# Substitutions in a minibinder against a Coriobacteriia toxin

The surface covered by the binder spanned strands, loops and helices of the target, a toxin from Coriobacteriia, or possibly one domain of it. Every structure was modelled, and every effect on binding came from calculation rather than experiment.

Target sequence: MELIAIHPHALKHGLTETDIICAWNSAFAWFRRDLENGGIDYVLVGLDGRSRLMELIARCCSDRDGYIIYHALVPPTRKVLREIGIDR

Starting 84-residue minibinder: MLKLRITIERPDGSKIVFEISDLSRLRRAALEDRFAAEFAASERDALMYAMFDYQDEVEEALEARLRANGEDPEDYRLQFEVVD

Predicted complex (target, then binder):
Amino acid sequence: MELIAIHPHALKHGLTETDIICAWNSAFAWFRRDLENGGIDYVLVGLDGRSRLMELIARCCSDRDGYIIYHALVPPTRKVLREIGIDR
Amino acid sequence: MLKLRITIERPDGSKIVFEISDLSRLRRAALEDRFAAEFAASERDALMYAMFDYQDEVEEALEARLRANGEDPEDYRLQFEVVD
């Protein structure tokens, strides 16, 4: 499944689409969040274009066979690092 | 009938679920959402894309309340879904 789009909500923390795409393409750890109604989010950690750790959250859009990134943050939160198995 | 489901997972794993049936605010937001206009294939999609900004309002309010009570918002998980 592929990245369909980056929702503008993911840009609210001052990160650029280029930084987010770099982190998406370099993602090395992820965790599947099963939503209450059967939806799926993926929480990911990758590296932006400046080698900073970035957390991403993407909503799985199975009817479109892909993902929409709706959250991005540098540095990753403690919750995300625990979910993907990277202790700080 | 489409609804907005909000799930709050507490640190102990227990969950609080809210469902909102009056989507008039979210529908207005979806009409103004440039991303929804470009990418949504259905009303469900449009509402889903618009809800991410509404999610911010709820998360900010929850975080403020949790911090006032001496709790850490990073121990909670908030989920939003448009459901049938």

Each candidate was built on, and compared with, the best design so far, the incumbent. Residues belong to the binder unless assigned to the target.

## Phe35Lys and Phe52Tyr

Phe35 and Phe52, both helical, had no assignable contacts because the starting design could not be docked reliably. I'd call Phe35Lys with Phe52Tyr a loser for predicted binding. The candidate was equally hard to place, leaving the decline unexplained.

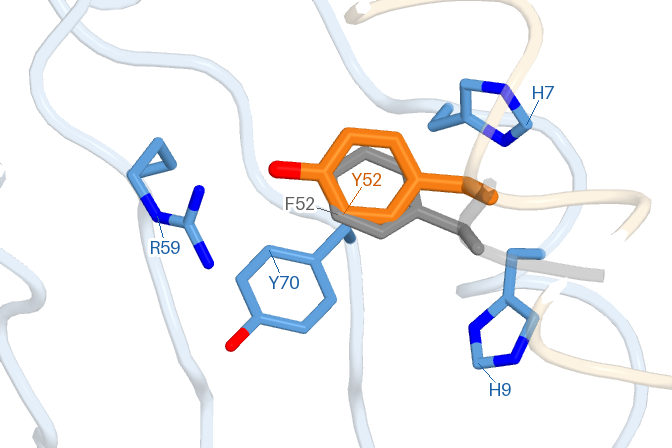
Phe52Tyr is shown near target His7, His9, Arg59 and Tyr70, with the old side chain gray, the new one orange and target residues blue. Here and below, any dashes link polar atoms that lie close in one sampled model; the text goes by what most predictions agree on, which may be fewer bonds.

## Val17Ile, Ala41Arg and Asp53Met

Val17 lay in the second strand, Ala41 in a loop and Asp53 in the third helix, their partners still unknown. In our computational screen, these substitutions were predicted to strengthen binding, and all were kept. A defined complex emerged: Met53 packed against target His7 and His9, Arg41 lay against target Arg64 despite their like charges, and Ile17 made no lasting contact. Methionine plausibly suited the histidine rings better than aspartate, though its effect was not isolated.

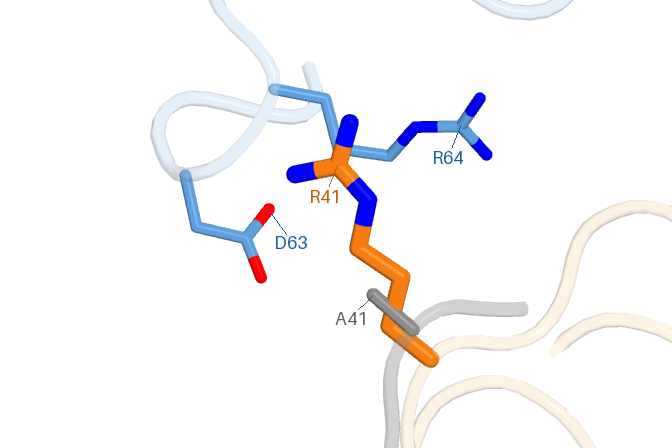
Ala41Arg is shown near target Asp63 and Arg64.

## Arg5Tyr and Val83Tyr

On the binder's sheet, Arg5 grazed target Glu36 and Asn37, while Val83 packed against that asparagine. Where both became tyrosine, predicted affinity fell sharply. The pose became uncertain, perhaps because the rings crowded this target loop.

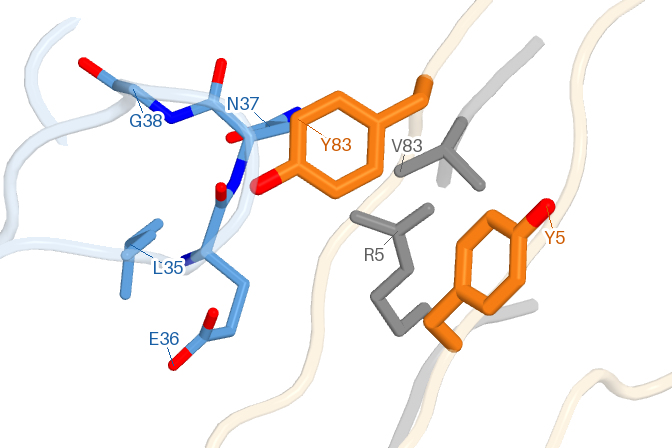
Arg5Tyr and Val83Tyr are overlaid on the incumbent's pose near target Leu35, Glu36 and Asn37.

## Ile17Val, Glu74Trp and Asp75Pro

Ile17 had no steady partner, whereas loop residues Glu74 and Asp75 formed salt bridges with target Arg78 and Arg82, respectively. I'd call Ile17Val, Glu74Trp and Asp75Pro together a heavy loser for predicted binding. No reliable complex remained, possibly because the loop had lost charges that complemented a basic target helix.

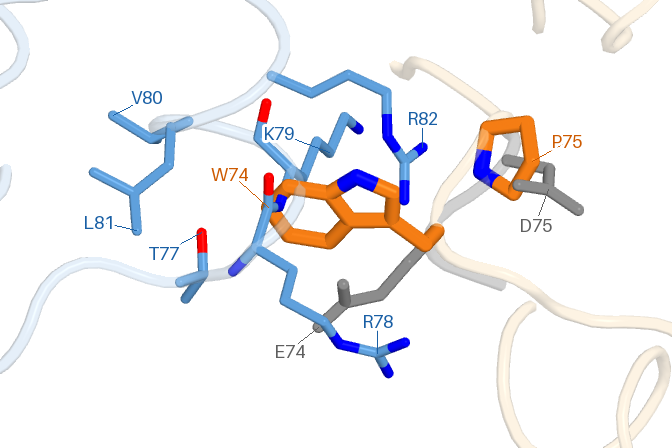
Glu74Trp and Asp75Pro are overlaid on the incumbent's pose near target Arg78, Lys79 and Arg82.

## Phe39Leu, Phe52Leu, Met53Glu and Phe80Trp

Phe39 packed against target Ala5, Phe52 against target His7, His9, Arg59 and Tyr70, and Met53 against the same histidines. Phe80 made a backbone hydrogen bond to target Arg59. The four substitutions were predicted to weaken binding. Docking became unreliable, probably because so much nonpolar packing changed at once.

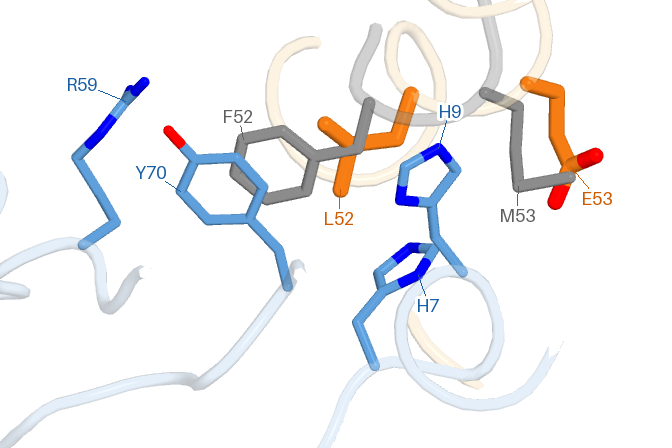
Phe52Leu and Met53Glu are shown near target His7, His9, Arg59 and Tyr70.

## Phe39Tyr and Arg77Ile

Phe39, in the second helix, touched target Ala5 and made a backbone hydrogen bond to target Arg64. Arg77, in the third strand, paired with target Glu83 but pressed against target Arg33. Where Phe39Tyr and Arg77Ile were made, predicted affinity climbed, and both were carried forward. Tyr39 additionally reached target Ile4, while Ile77 only brushed its neighbours. Broader packing and relief of arginine repulsion may have outweighed the lost salt bridge.

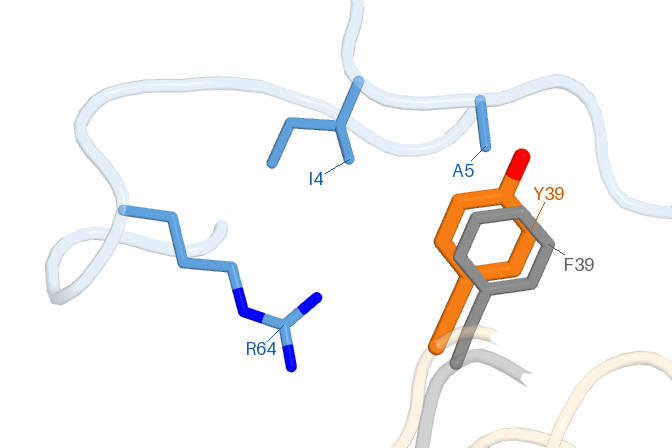
Phe39Tyr is shown near target Ile4, Ala5 and Arg64.

## Tyr39Asp and Glu81Asn

Tyr39 covered target Ile4 and Ala5, and strand residue Glu81 hydrogen-bonded to the backbone of target Glu36 and Asn37. I'd call Tyr39Asp with Glu81Asn a decided loser for modelled binding. The pose was lost. Aspartate probably suited the nonpolar patch poorly, and asparagine may have been too short to reach the loop.

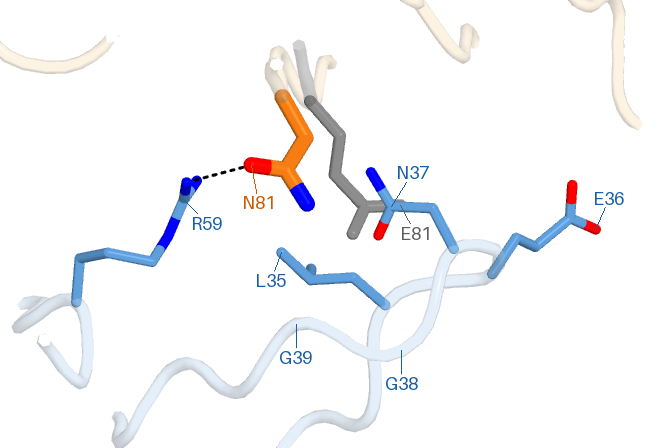
Glu81Asn is shown near target Leu35, Glu36 and Asn37.

## Met48Glu, Gln55Tyr and Phe80Leu

In the third helix, Met48 skimmed target Arg59 and Cys61, and Gln55 rested on target Tyr70; Phe80 made its backbone bond to target Arg59. Our screen predicted weaker binding for the three substitutions. Glu48 gained a salt bridge to target Arg59 and the other two positions kept their partners, so the contacts did not explain the loss.

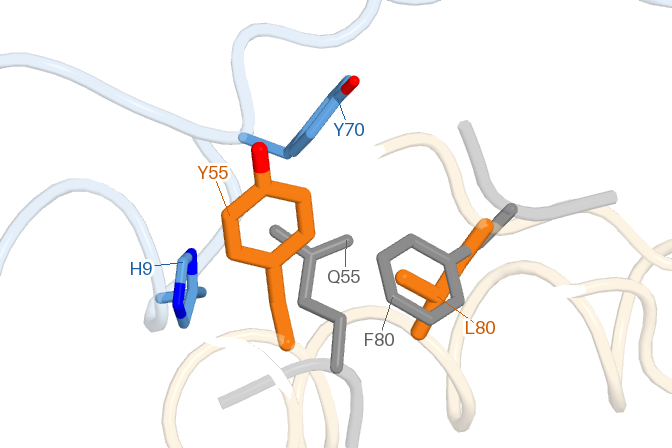
Gln55Tyr and Phe80Leu are shown with target His9 and Tyr70.

## Asp45Tyr, Phe52Tyr and Glu81Lys

Asp45 had no regular contact, Phe52 lay against target His7, Arg59 and Tyr70, and Glu81 held the backbone of target Glu36 and Asn37. Where all three were replaced, computed affinity plunged. No dependable pose survived. Lysine cannot accept hydrogen bonds as a carboxylate does, and the hydroxyl at 52 may also have fitted badly.

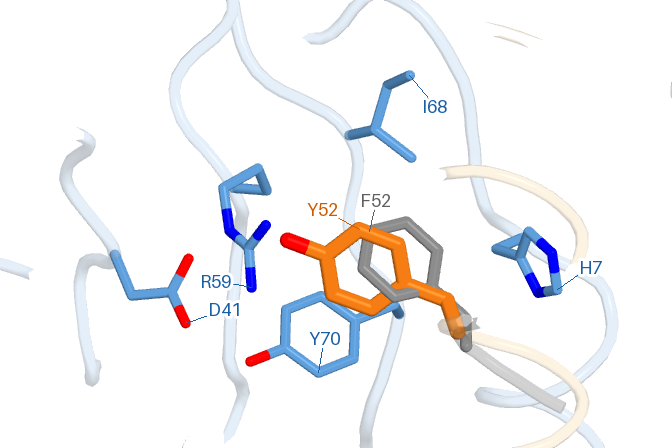
Phe52Tyr is overlaid on the incumbent's pose near target His7, Arg59, Ile68 and Tyr70.

## Phe52Leu and Gln79Leu

Phe52 sat among target His7, Arg59 and Tyr70, and strand residue Gln79 packed against target Leu35. I'd call the two leucines a major loser for predicted binding. The candidate could not be placed with confidence. Every replacement of Phe52 had accompanied a decline, suggesting a site suited to a plain aromatic ring, though none was tested alone.

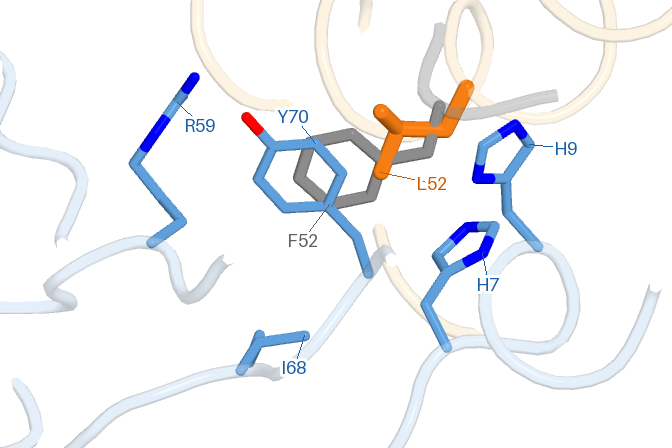
Phe52Leu is shown near target His7, Arg59, Ile68 and Tyr70.

## Arg5Lys, Tyr49Val and Val82Gly

Arg5 and Val82 lightly touched the target loop at Asn37. Tyr49, in the third helix, hydrogen-bonded with target His7 and Arg64 and packed against target Ile68. These substitutions were predicted to weaken binding greatly. The complex became ill-defined; valine probably lacked the tyrosine's reach, and glycine may have loosened the strand.

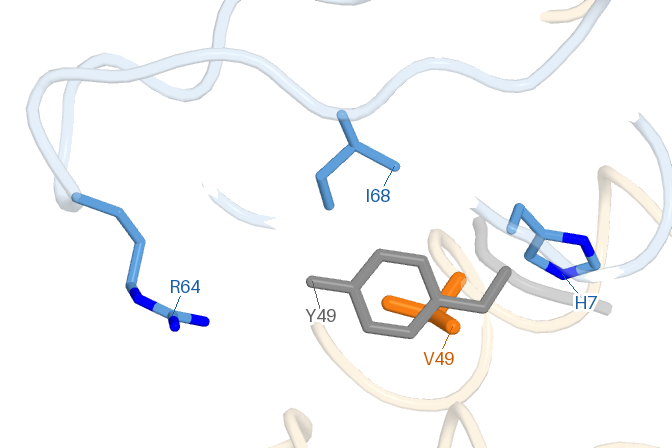
Tyr49Val is shown near target His7, Arg64 and Ile68.

## Met53Ile and Glu74Gln

Met53 lay on target His7 and His9, while Glu74 touched target Thr77 and bonded to the backbone of target Arg78. Where Met53Ile and Glu74Gln were made, predicted affinity slipped. Ile53 lost steady contact and Gln74 kept only the threonine, suggesting that methionine's length, glutamate's charge or both mattered.

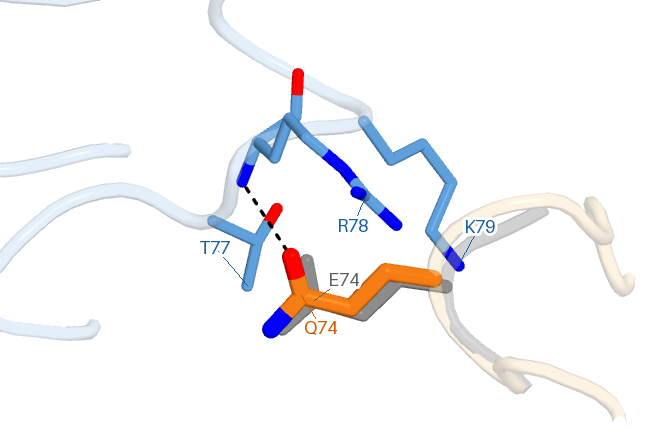
Glu74Gln is shown near target Thr77, Arg78 and Lys79.

## Arg5Leu and Met48Glu

Arg5 lay at the fringe of target Glu36 and Asn37, and Met48 at that of target Arg59 and Cys61. I'd call Arg5Leu with Met48Glu a big winner for predicted binding, and it became the incumbent. Leu5 remained peripheral, while Glu48 formed a salt bridge with target Arg59. That pairing was a plausible contributor, but it had also appeared in a losing candidate, so the accompanying substitutions evidently mattered.

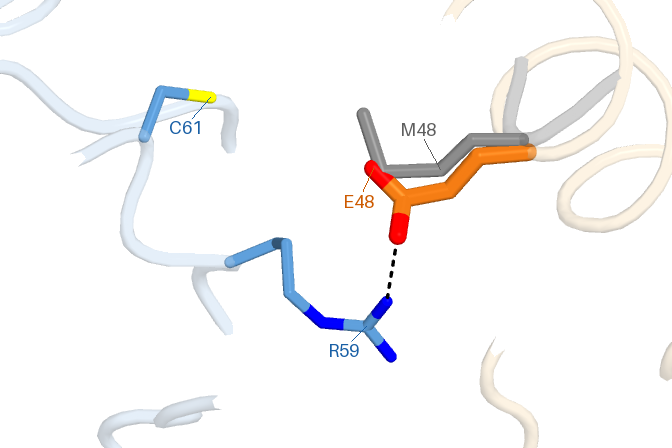
Met48Glu is shown near target Arg59 and Cys61.

## Met51Ser and Gln79Val

Met51, in the third helix, just reached target Arg59, and Gln79 rested on target Leu35. Our screen predicted much weaker binding for Met51Ser with Gln79Val. Ser51 lost contact, while Val79 kept its partner. Elsewhere, Glu59 gained bonds to target His9 and Lys12, but Tyr49, Glu74 and Asp75 lost bonds to target arginines, suggesting that the binder had shifted.

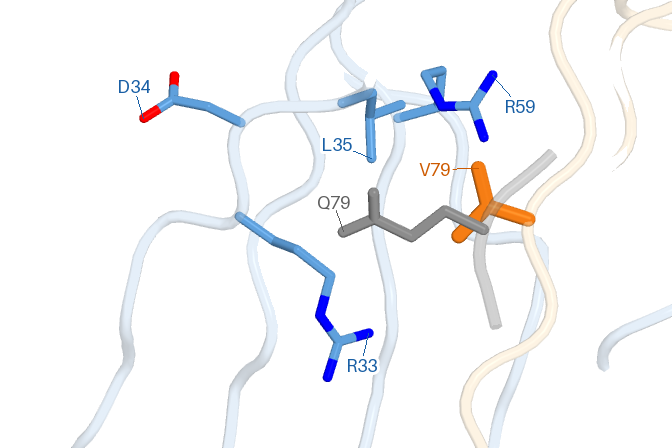
Gln79Val is shown near target Arg33, Leu35 and Arg59.

## Arg10Glu, Glu32Arg, Asp45Glu and Gln55Tyr

Arg10 and Glu32 had no steady partners, Asp45 lay near the like-charged target Asp63, and Gln55 touched target Tyr70. Where these four substitutions were made, modelled affinity rose, and all were retained. Positions 10 and 32 stayed out of contact. Glu45, still near target Asp63, formed a salt bridge with target Arg64, and Tyr55 spanned target His9 and Tyr70. Phe52 and Phe80 also packed more widely. The larger side chains probably helped, although Tyr55 had earlier featured in a loss; Phe80Leu now looked the likelier cause there.

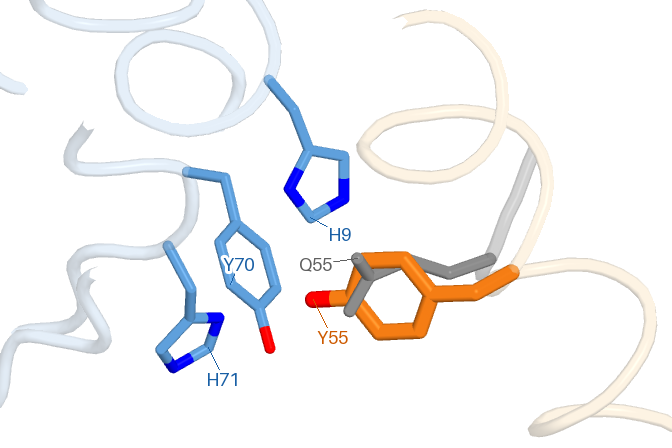
Gln55Tyr is shown near target His9, Tyr70 and His71.

## Met51Ser, Glu74Asp and Val83Ser

Met51 now lacked a steady partner, Glu74 bonded to the backbone of target Arg78 and Lys79, and Val83 packed against target Asn37. I'd call this trio of substitutions a loser for computed binding. Ser51 stayed out of contact, Ser83 only grazed the asparagine, and Asp74 kept just a backbone bond to target Arg82. Aspartate preserved the charge but apparently lacked the reach.

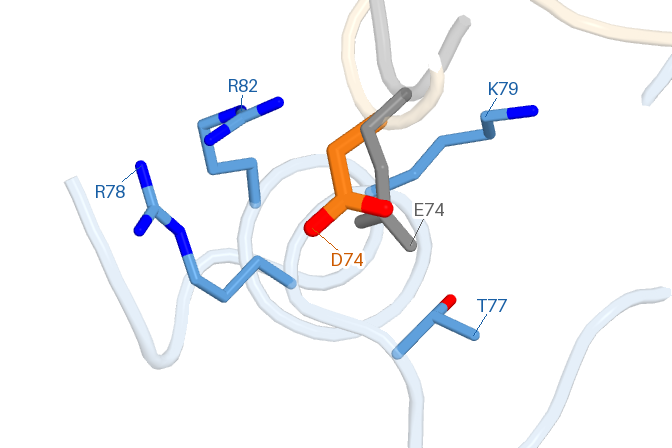
Glu74Asp is shown near target Arg78, Lys79 and Arg82.

## Glu74Asp and Tyr76Met

Glu74 engaged target Arg78 and Lys79, and loop residue Tyr76 made a backbone bond to that lysine. Glu74Asp with Tyr76Met was predicted to weaken binding. Met76 preserved its bond, but Asp74 again lost both partners and Asp72 its salt bridge with target Arg78, reinforcing the case for glutamate's length.

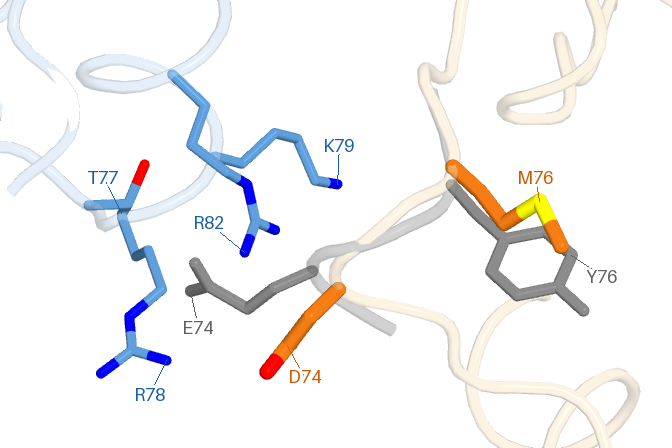
Glu74Asp and Tyr76Met are shown with target Arg78, Lys79 and Arg82.

## Arg44Lys and Tyr76Met

Arg44, in the third helix, had no lasting contact, and Tyr76 had its backbone bond to target Lys79. Where Arg44Lys and Tyr76Met were made, expected affinity slipped. Neither position changed partners, but Phe52 and Met53 lost some packing and Asp56 its salt bridge with target Lys12, hinting at an indirect effect.

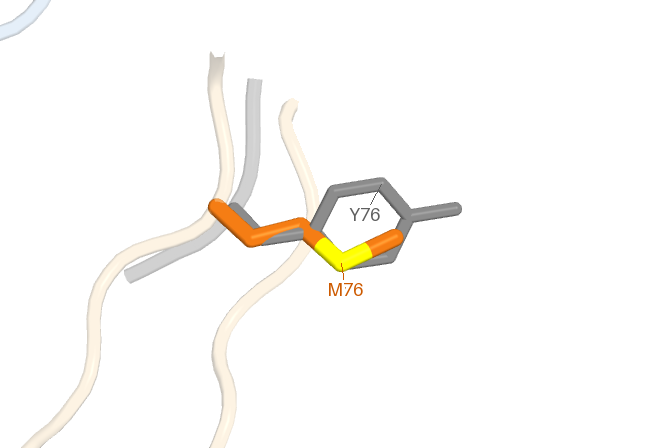
Tyr76Met is shown, with no target residue near enough to be drawn.

## Ala37Arg, Gln79Val and Val83Ser

Ala37, in the second helix, had no steady partner, while Gln79 and Val83 lay against target Leu35 and Asn37, respectively. I'd call these substitutions a severe loser for predicted binding. Arg37 found no partner, Val79 kept the leucine, and Ser83 gained a hydrogen bond to the asparagine. However, Phe52 lost target Ile68, and Phe80 its packing against target Arg59 and Tyr70, which may have cost more.

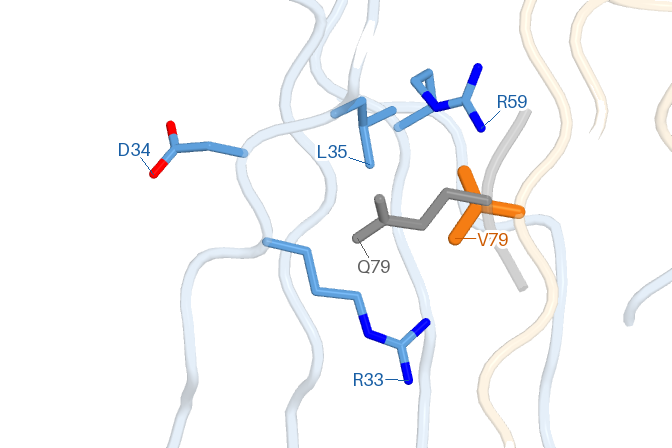
Gln79Val is shown near target Arg33, Leu35 and Arg59.

## The resulting design

The best design was the candidate that introduced Arg10Glu, Glu32Arg, Asp45Glu and Gln55Tyr, having inherited Val17Ile, Ala41Arg, Asp53Met, Phe39Tyr, Arg77Ile, Arg5Leu and Met48Glu. It had a confidently modelled interface and was predicted to bind far better than the start.

Its sequence: MLKLLITIEEPDGSKIIFEISDLSRLRRAALRDRFAAEYARSEREALEYAMFMYYDEVEEALEARLRANGEDPEDYILQFEVVD

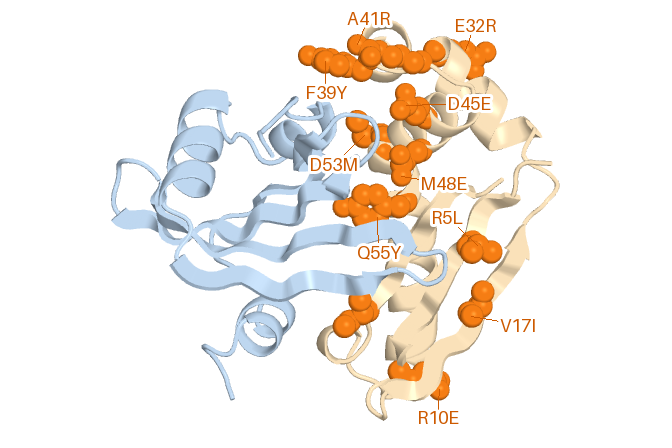
The whole complex is shown with the target pale blue, the binder pale orange and side chains that differ from the start as orange spheres.

## What the target wanted from a binder

Because substitutions were always grouped, individual preferences remained inferences. The predictions favored an aromatic and nonpolar centre: Phe35, Tyr39, Tyr49, Phe52, Met53, Tyr55 and Phe80 covered the target's Ile4 to His9 stretch and its Arg59, Ile68 and Tyr70.

Around this centre they favored acids. Glu45, Glu48 and Asp56 met target Arg64, Arg59 and Lys12, respectively, while Asp72, Glu74 and Asp75 engaged the target helix bearing Arg78 and Arg82. Along the sheet, Gln79, Glu81 and Val83 held target Leu35 to Asn37, with Glu81 bonding to the backbone.

The predictions argued against shrinking the central rings, adding a hydroxyl at 52, shortening or neutralizing Glu74, replacing Gln79 or Glu81, and crowding target Asn37 with aromatics. A new hydrogen bond or salt bridge did not ensure a predicted gain, especially when established contacts loosened elsewhere.